# Minibinder design against flavodoxin/ferredoxin oxidoreductase subunit gamma

Target sequence: MLNEIICAGFGGQGVLTAGKIIMYVAYKAEKKITWFPSYGNEMRGGSANCNVVVSDEKIANPCVKNPDILLGMNSVSVDKYESLMKKNGYMFVNESLVSKDRKYREDINVIRVPVTEIAQNLGNEKAANICMLGAMVKNLDLFTKEEFENGMCEYFENQGKGKFNSKNVEAFEAGYDYE

Starting binder: MTKEEAKLAFKKFKKAFEEYIELNKGVKEPEEPFTSIIPKEIFDEYVDLLEKYEKEGYKVKVEPLAGEFFEVIISKQ

Here is the predicted structure of the unmutated complex.
């Protein structure tokens, strides 16, 4: 199994952290992983992105050119990466920051979640990235809910931020349960 | 990790930092520092480069992550 993931957004949207959580959970599940940042000064509004590769086998090239999975936190990121996605790939779109009238490729799976709005309503605005991870885990078979939640909490414990884990889980589950 | 995989990772790290610098050119206080994750087994190959960045006026922070990795954080001083 090989999954090539891009987490894309503006600086401050936690996309790099989202990718680090994915990497950590995959590592604990004994997968081969790479994690690699990208910064685009050619994108209007500035962007921070990361590339995460998860595989059962050795990874020869950490560069993600055609992702299987995109976490698109804003319209700039979605506009940049939609055309690069593999056919039948999954694009998770932050509907709070991307027009509801936007049309998407018909050969990919688009999951729209207003993660910024959801996080704000929980009183945890900075957790929109974690909410998007919940939607990702729900709609893919990469990880179980429990596996991802446990690994995410452990990641933050190791960072000395375990006191926020009850709120992190709340945001994750709001995204996971979103219909 | 093979020798060729390690060379590619090093090249990608260097390019990513160059992209970060270009993105923040003329920015007084960037919102976020540069960050990357480097496997411990190849980290020795980065030491000279990170020292060079420190001499160029960047603050370099290296933290262990998950037992097999270092998290590298580079910011302006």
């Amino acid at each position: 199994m090989l999954n090539e993931i891009i987490c894309a957004g503006f600086g401050g949207q936690g996309v790099l952290t989202a990718g680090k959580i994915i990497m950590y959970v995959a590592y604990k599940a004994e997968k081969k992983i790479t994690w690699f940042p990208s910064y685009g000064n050619e994108m209007r509004g500035g962007s921070a992105n990361c590339n995460v590769v998860v595989s059962d086998e050795k990874i020869a090239n950490p560069c993600v050119k055609n992702p299987d999975i995109l976490l698109g936190m804003n319209s700039v990121s979605v506009d940049k990466y939609e055309s690069l996605m593999k056919k039948n790939g999954y694009m998770f779109v932050n509907e709070s920051l991307v027009s509801k009238d936007r049309k998407y490729r018909e050969d990919i799976n688009v999951i729209r979640v207003p993660v910024t709005e959801i996080a704000q309503n929980l009183g945890n605005e900075k957790a929109a990235n974690i909410c998007m991870l919940g939607a990702m885990v729900k709609n893919l078979d990469l990880f179980t809910k429990e596996e991802f939640e446990n690994g995410m909490c452990e990641y933050f414990e190791n960072q000395g931020k375990g006191k926020f884990n009850s709120k992190n889980v709340e945001a994750f589950e709001a995204g996971y349960d979103y219909e | 990790m093979t020798k060729e995989e390690a060379k590619l990772a090093f090249k990608k790290f260097k390019k990513a930092f160059e992209e970060y610098i270009e993105l923040n050119k003329g920015v007084k206080e960037p919102e976020e520092p540069f960050t990357s994750i480097i496997p411990k087994e190849i980290f020795d190959e980065y030491v000279d480069l990170l020292e060079k960045y420190e001499k160029e006026g960047y603050k370099v922070k290296v933290e262990p992550l998950a037992g097999e990795f270092f998290e590298v954080i580079i910011s302006k001083q």

All structures and binding effects described here come from computation, and none has been measured.

## The first helix and the target's F36 to Y39

Y20->A + E31->V ranks worse than the starting design. Binder Y20 rests against target Y39, while E31 only grazes target G11 and G12. Alanine may leave Y39 too exposed, but the variant cannot be placed reliably, so its contacts are unknown.

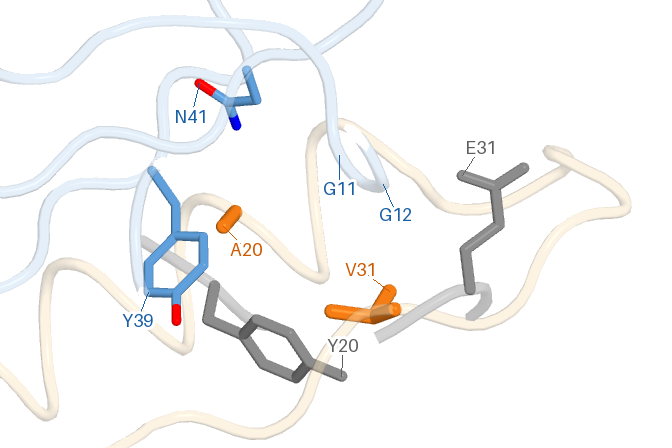
Y20->A + E31->V is laid onto the earlier pose near target G11, G12 and Y39, with old side chains gray, new ones orange and target residues blue. In every panel, a dashed line is a polar contact in that particular model; only those that persist from model to model count as bonds in the text.

For K12->E + Y20->F + T35->S + E68->F, the predicted effect is negative. The original residues meet target F36, Y39, L16 and Y27 respectively, and binder T35 also hydrogen-bonds to target K20 and Y39. Phenylalanine cannot make binder E68's hydrogen bond to target Y27, though with four swaps and an uncertain pose the cause stays open.

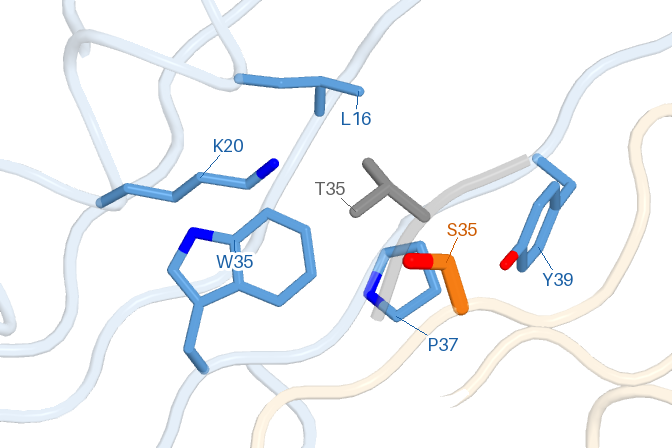
T35->S is shown with target L16, K20 and Y39.

Computed binding goes down with A16->M + E31->D. Binder A16 sits against target P37, where a long methionine may not fit, while aspartate shortens a side chain that has little contact. No dependable pose confirms the crowding.

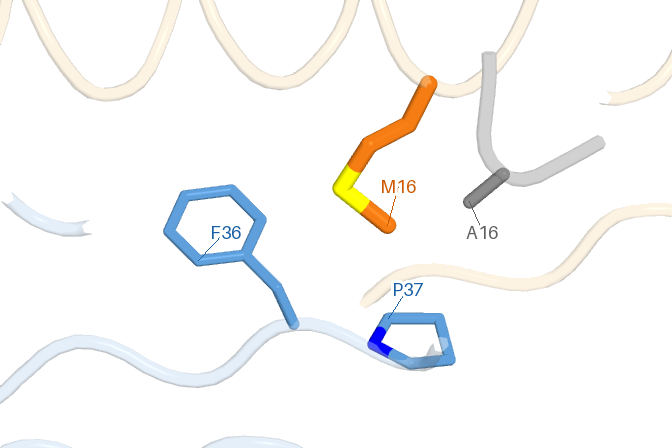
A16->M is shown with target F36 and P37.

A16->F + L23->Q is a predicted loss, with the binder's placement unresolved. A bulky ring replaces the methyl group beside target P37, and a polar amide replaces the leucine touching target Y39, N41 and G46. Either could contribute.

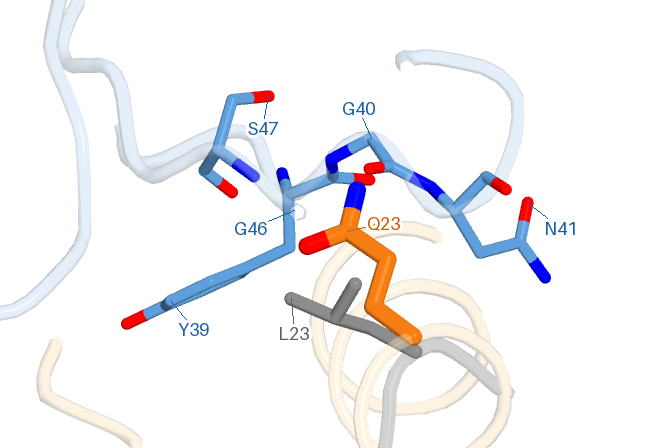
L23->Q is laid onto the earlier pose beside target Y39, N41 and G46.

A16->L + Y20->L ranks far worse and yields no trustworthy pose. It adds bulk against target P37 and removes the aromatic partner of target Y39. Three larger residues at binder position 16 have now lost, which suggests tight space, although each comes with another swap.

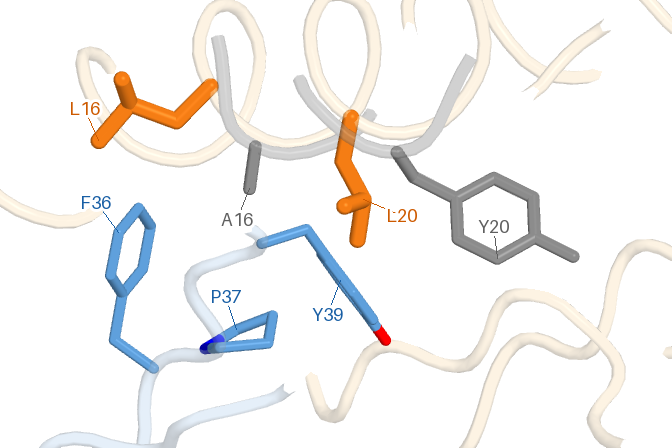
A16->L + Y20->L is laid onto the earlier pose near target F36, P37 and Y39.

## The binder's sheet and loops

E19->Q + L65->F brings a large predicted gain and becomes the running best. Binder Q19 keeps the glutamate's contact and backbone hydrogen bond with target Y39. Where L65 reaches only target M23, F65 spreads across target K20, M23, Y24 and Y155, and binder F69 also gains target M23. Binder A66 loses target Y24, and E68 loses target Y27. Fuller burial of a greasy patch by the new ring is the likely explanation, though removing the charge at 19 may also help.

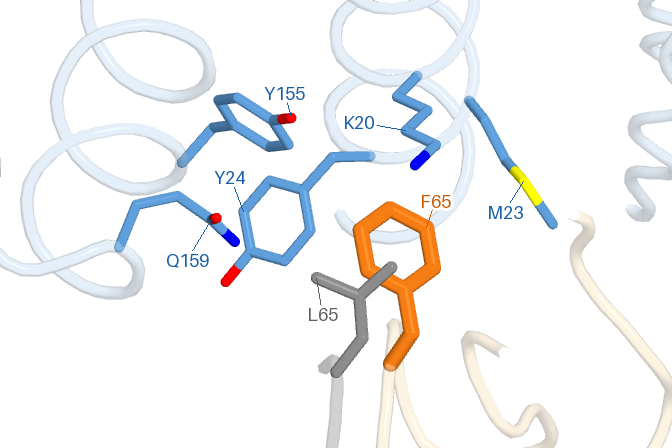
L65->F is shown with target K20, M23, Y24 and Y155.

E32->R + I37->Q is predicted to destabilize the complex greatly. Binder E32 hydrogen-bonds to the backbone of target G12, and I37 nestles among target K20, M23 and W35. Reversing the charge of one and making the other polar could spoil both sites, but the new pose is too uncertain to tell.

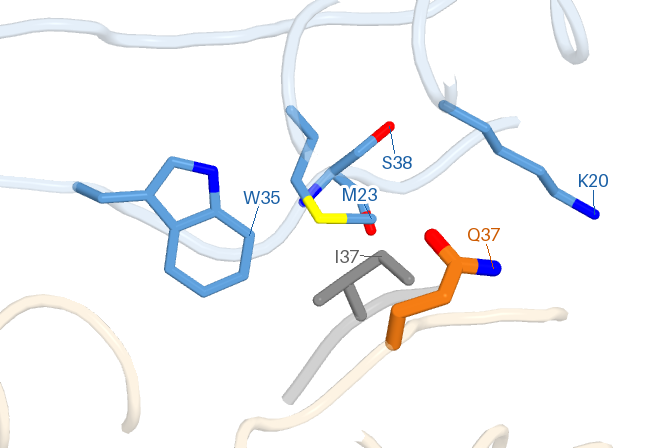
I37->Q is shown with target K20, M23 and W35.

With E31->G + E32->Q + F34->A + F69->M, computed binding falls sharply and no reliable pose emerges. Two binder rings disappear: F34 from target P37 and Y39, and F69 from target M23. The loop also loses two charges near target G11 and G12. Lost hydrophobic contact is a plausible cause among several.

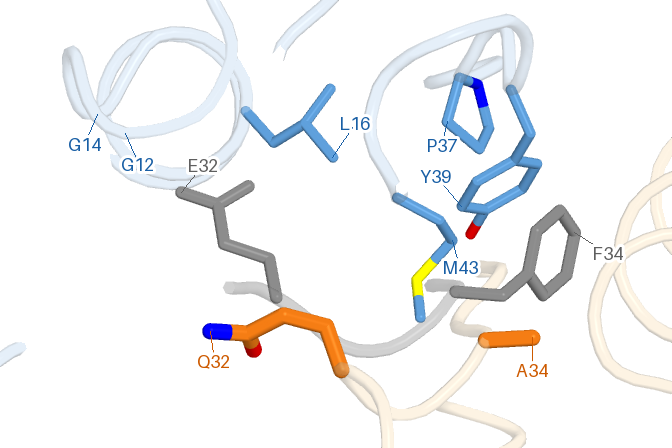
E32->Q and F34->A are shown with target G12, P37 and Y39.

## Both ends of the first helix

E5->M + F34->I ranks worse, and the binder shifts. Binder E5 touches target A60, whereas M5 only skims target F36 and N61 to C63. I34 gives up target P37 and hardly reaches Y39. Binder Q19 also loses its hold on target Y39, and new contacts from binder L8, A16 and E71 apparently do not compensate.

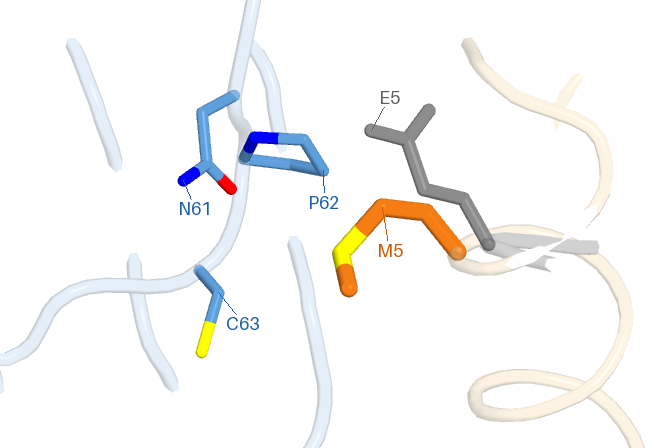
E5->M is shown near target N61, P62 and C63, with the old binder laid onto the new pose.

The predicted effect of E5->A + Y20->G is negative. Binder A5 still touches target A60, but G20 leaves target Y39 almost uncovered, and binder Q19 again loses its contact and hydrogen bond there. The missing ring is the likelier cause, and glycine may also loosen the helix.

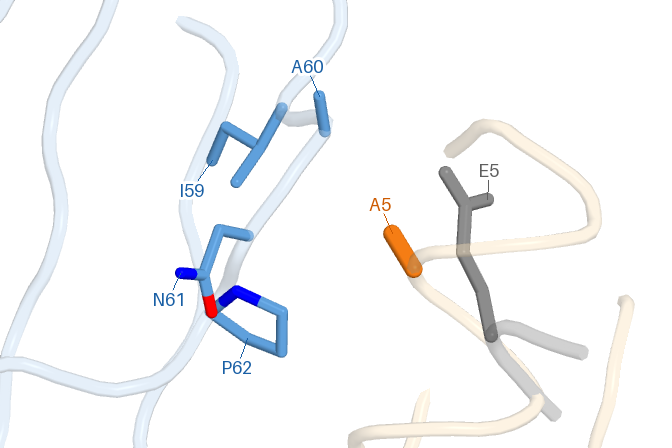
E5->A is shown with target I59 to P62.

L23->M + E31->R ranks better and is carried forward. Binder M23 retains target Y39 and G46 and trades N41 for G40, perhaps because a flexible chain follows this glycine-rich loop more easily. Binder R31 only brushes target G11, much as the glutamate does. These small contact changes do not clearly explain the gain.

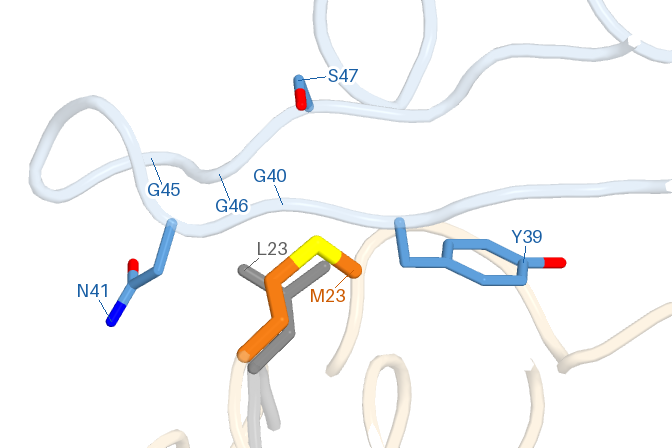
L23->M is shown with target Y39, G40, N41 and G46.

## The first strand and its surroundings

M23->K + T35->M produces a large predicted loss. Binder K23 leaves target Y39, G40 and G46 and merely grazes E42. Binder M35 keeps target L16 and K20 and adds W35, but loses threonine's hydrogen bond to target K20 and its backbone bond to target Y39. Binder Q19's hydrogen bond goes too. Extra nonpolar contact seems a poor exchange for these anchors.

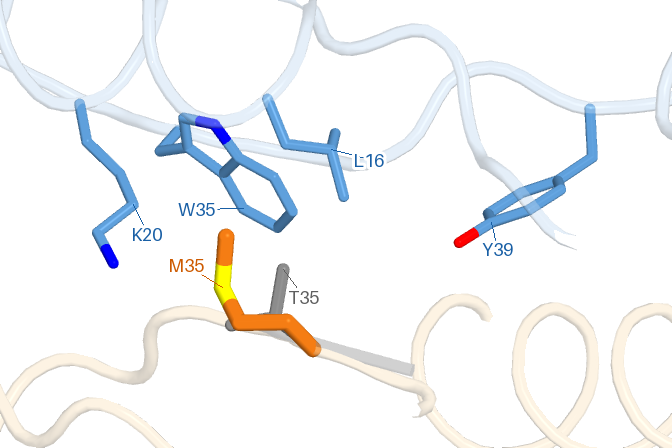
T35->M is shown with target L16, K20, W35 and Y39.

K12->E + R31->K + E32->L + T35->S is predicted to destabilize the complex. Binder E12 still meets target F36 and C63, K31 has no lasting contact, and L32 settles against target G11. S35 preserves both hydrogen bonds but loses the nonpolar contact with target L16 and K20. Threonine's methyl group may therefore matter, although no design tests it alone.

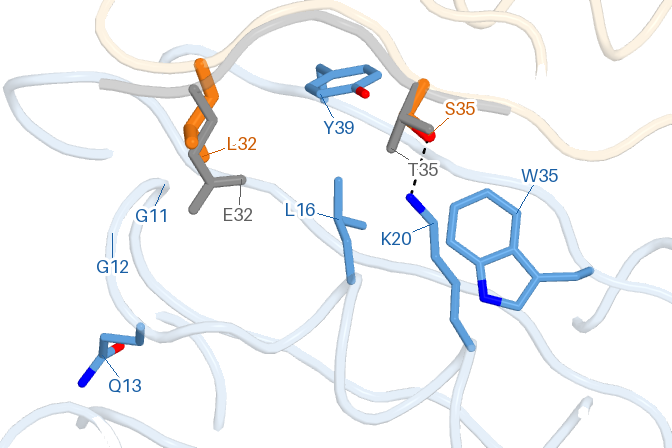
T35->S and E32->L are shown with target G11, L16, K20 and Y39.

## The edges of the interface

Computed binding goes up with E5->M + K12->M + G67->P + E71->D, the new running best. Binder M5 lies against target I59 and P62, which the glutamate scarcely reaches, and M12 adds P62 to lysine's contacts with target F36 and C63. P67 leans on target Y27, which glycine only skims, and binder F69 picks up target Y27 and I33. D71 preserves the salt bridge to target K20. Broader hydrophobic coverage probably helps. M5 also appears in an earlier loss alongside I34, so it is no guarantee by itself.

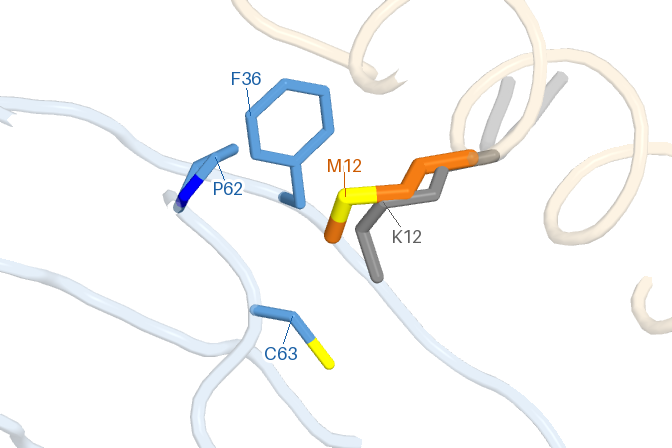
K12->M is shown with target F36, P62 and C63.

M23->Q + P67->G leaves computed binding about the same, and the running best stands. Like methionine, binder Q23 touches target Y39, N41 and G46, and it adds hydrogen bonds to the backbone of target G40 and S47. G67 nearly loses target Y27, but binder A66 gains a backbone bond to it. The effects may cancel. Glutamine's fit here also points toward F16 in the earlier loss from A16->F + L23->Q.

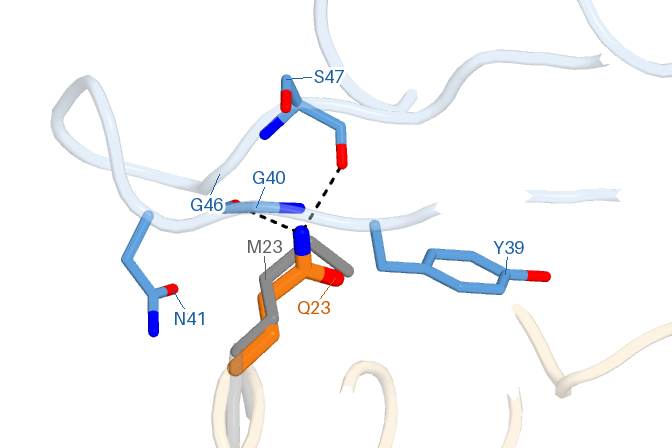
M23->Q is shown with target Y39, G40, N41, G46 and S47.

M12->Y + F34->I + F65->V + D71->Q ranks far worse, without a credible pose. Tyrosine adds bulk near target F36, P62 and C63. Smaller side chains replace the rings covering target P37 and Y39 and the patch around target M23, and glutamine cannot form the salt bridge to target K20. Any of these could contribute.

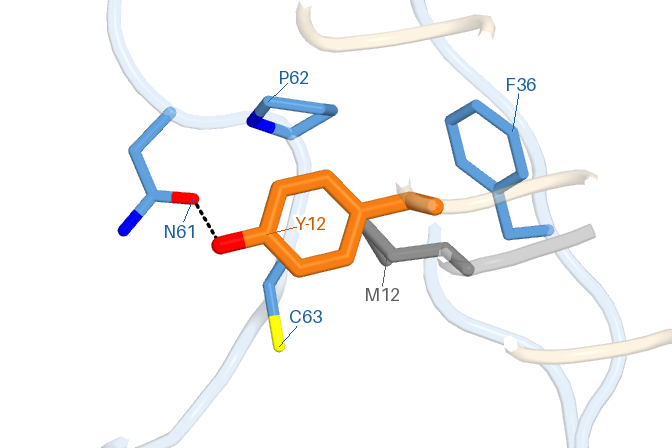
M12->Y is shown with target F36, P62 and C63.

## What this target wants from a binder

The best design carries E5->M + K12->M + E19->Q + L23->M + E31->R + L65->F + G67->P + E71->D. It ranks far better than the start and has a confidently predicted interface.

Best binder: MTKEMAKLAFKMFKKAFEQYIEMNKGVKEPREPFTSIIPKEIFDEYVDLLEKYEKEGYKVKVEPFAPEFFDVIISKQ

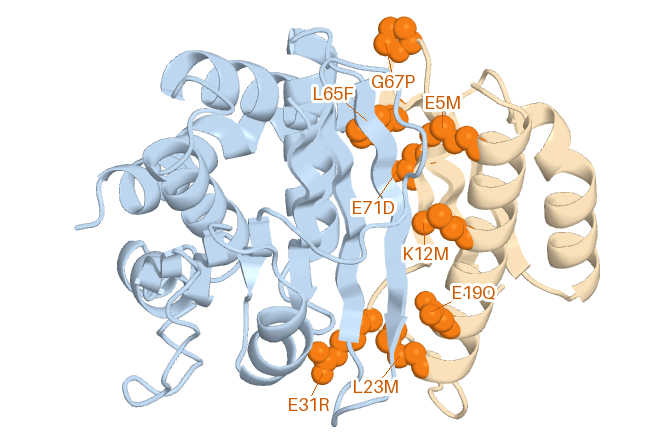
The whole final complex shows the target in pale blue, the binder in pale orange and the side chains that differ from the start as orange spheres.

Because the swaps come in groups, each preference is an inference. The predictions favor broad hydrophobic coverage, with binder F65 over target K20, M23, Y24 and Y155, supported by binder I37 and F69. Around target P37 and Y39, they favor aromatic Y20 and F34, a small A16, and Q19 bonding to the target backbone. Binder methionines at 5 and 12 suit the patch around target P62, and position 23 accepts methionine or glutamine against the glycine-rich loop. Target K20 appears to want both a threonine at binder 35 and an acid at 71. The case for binder R31 and P67 individually is weaker.

The predictions argue against enlarging binder A16, replacing Y20 or F34, shrinking F65, putting lysine at 23, making I37 polar, or giving up T35's combination of hydroxyl and methyl groups.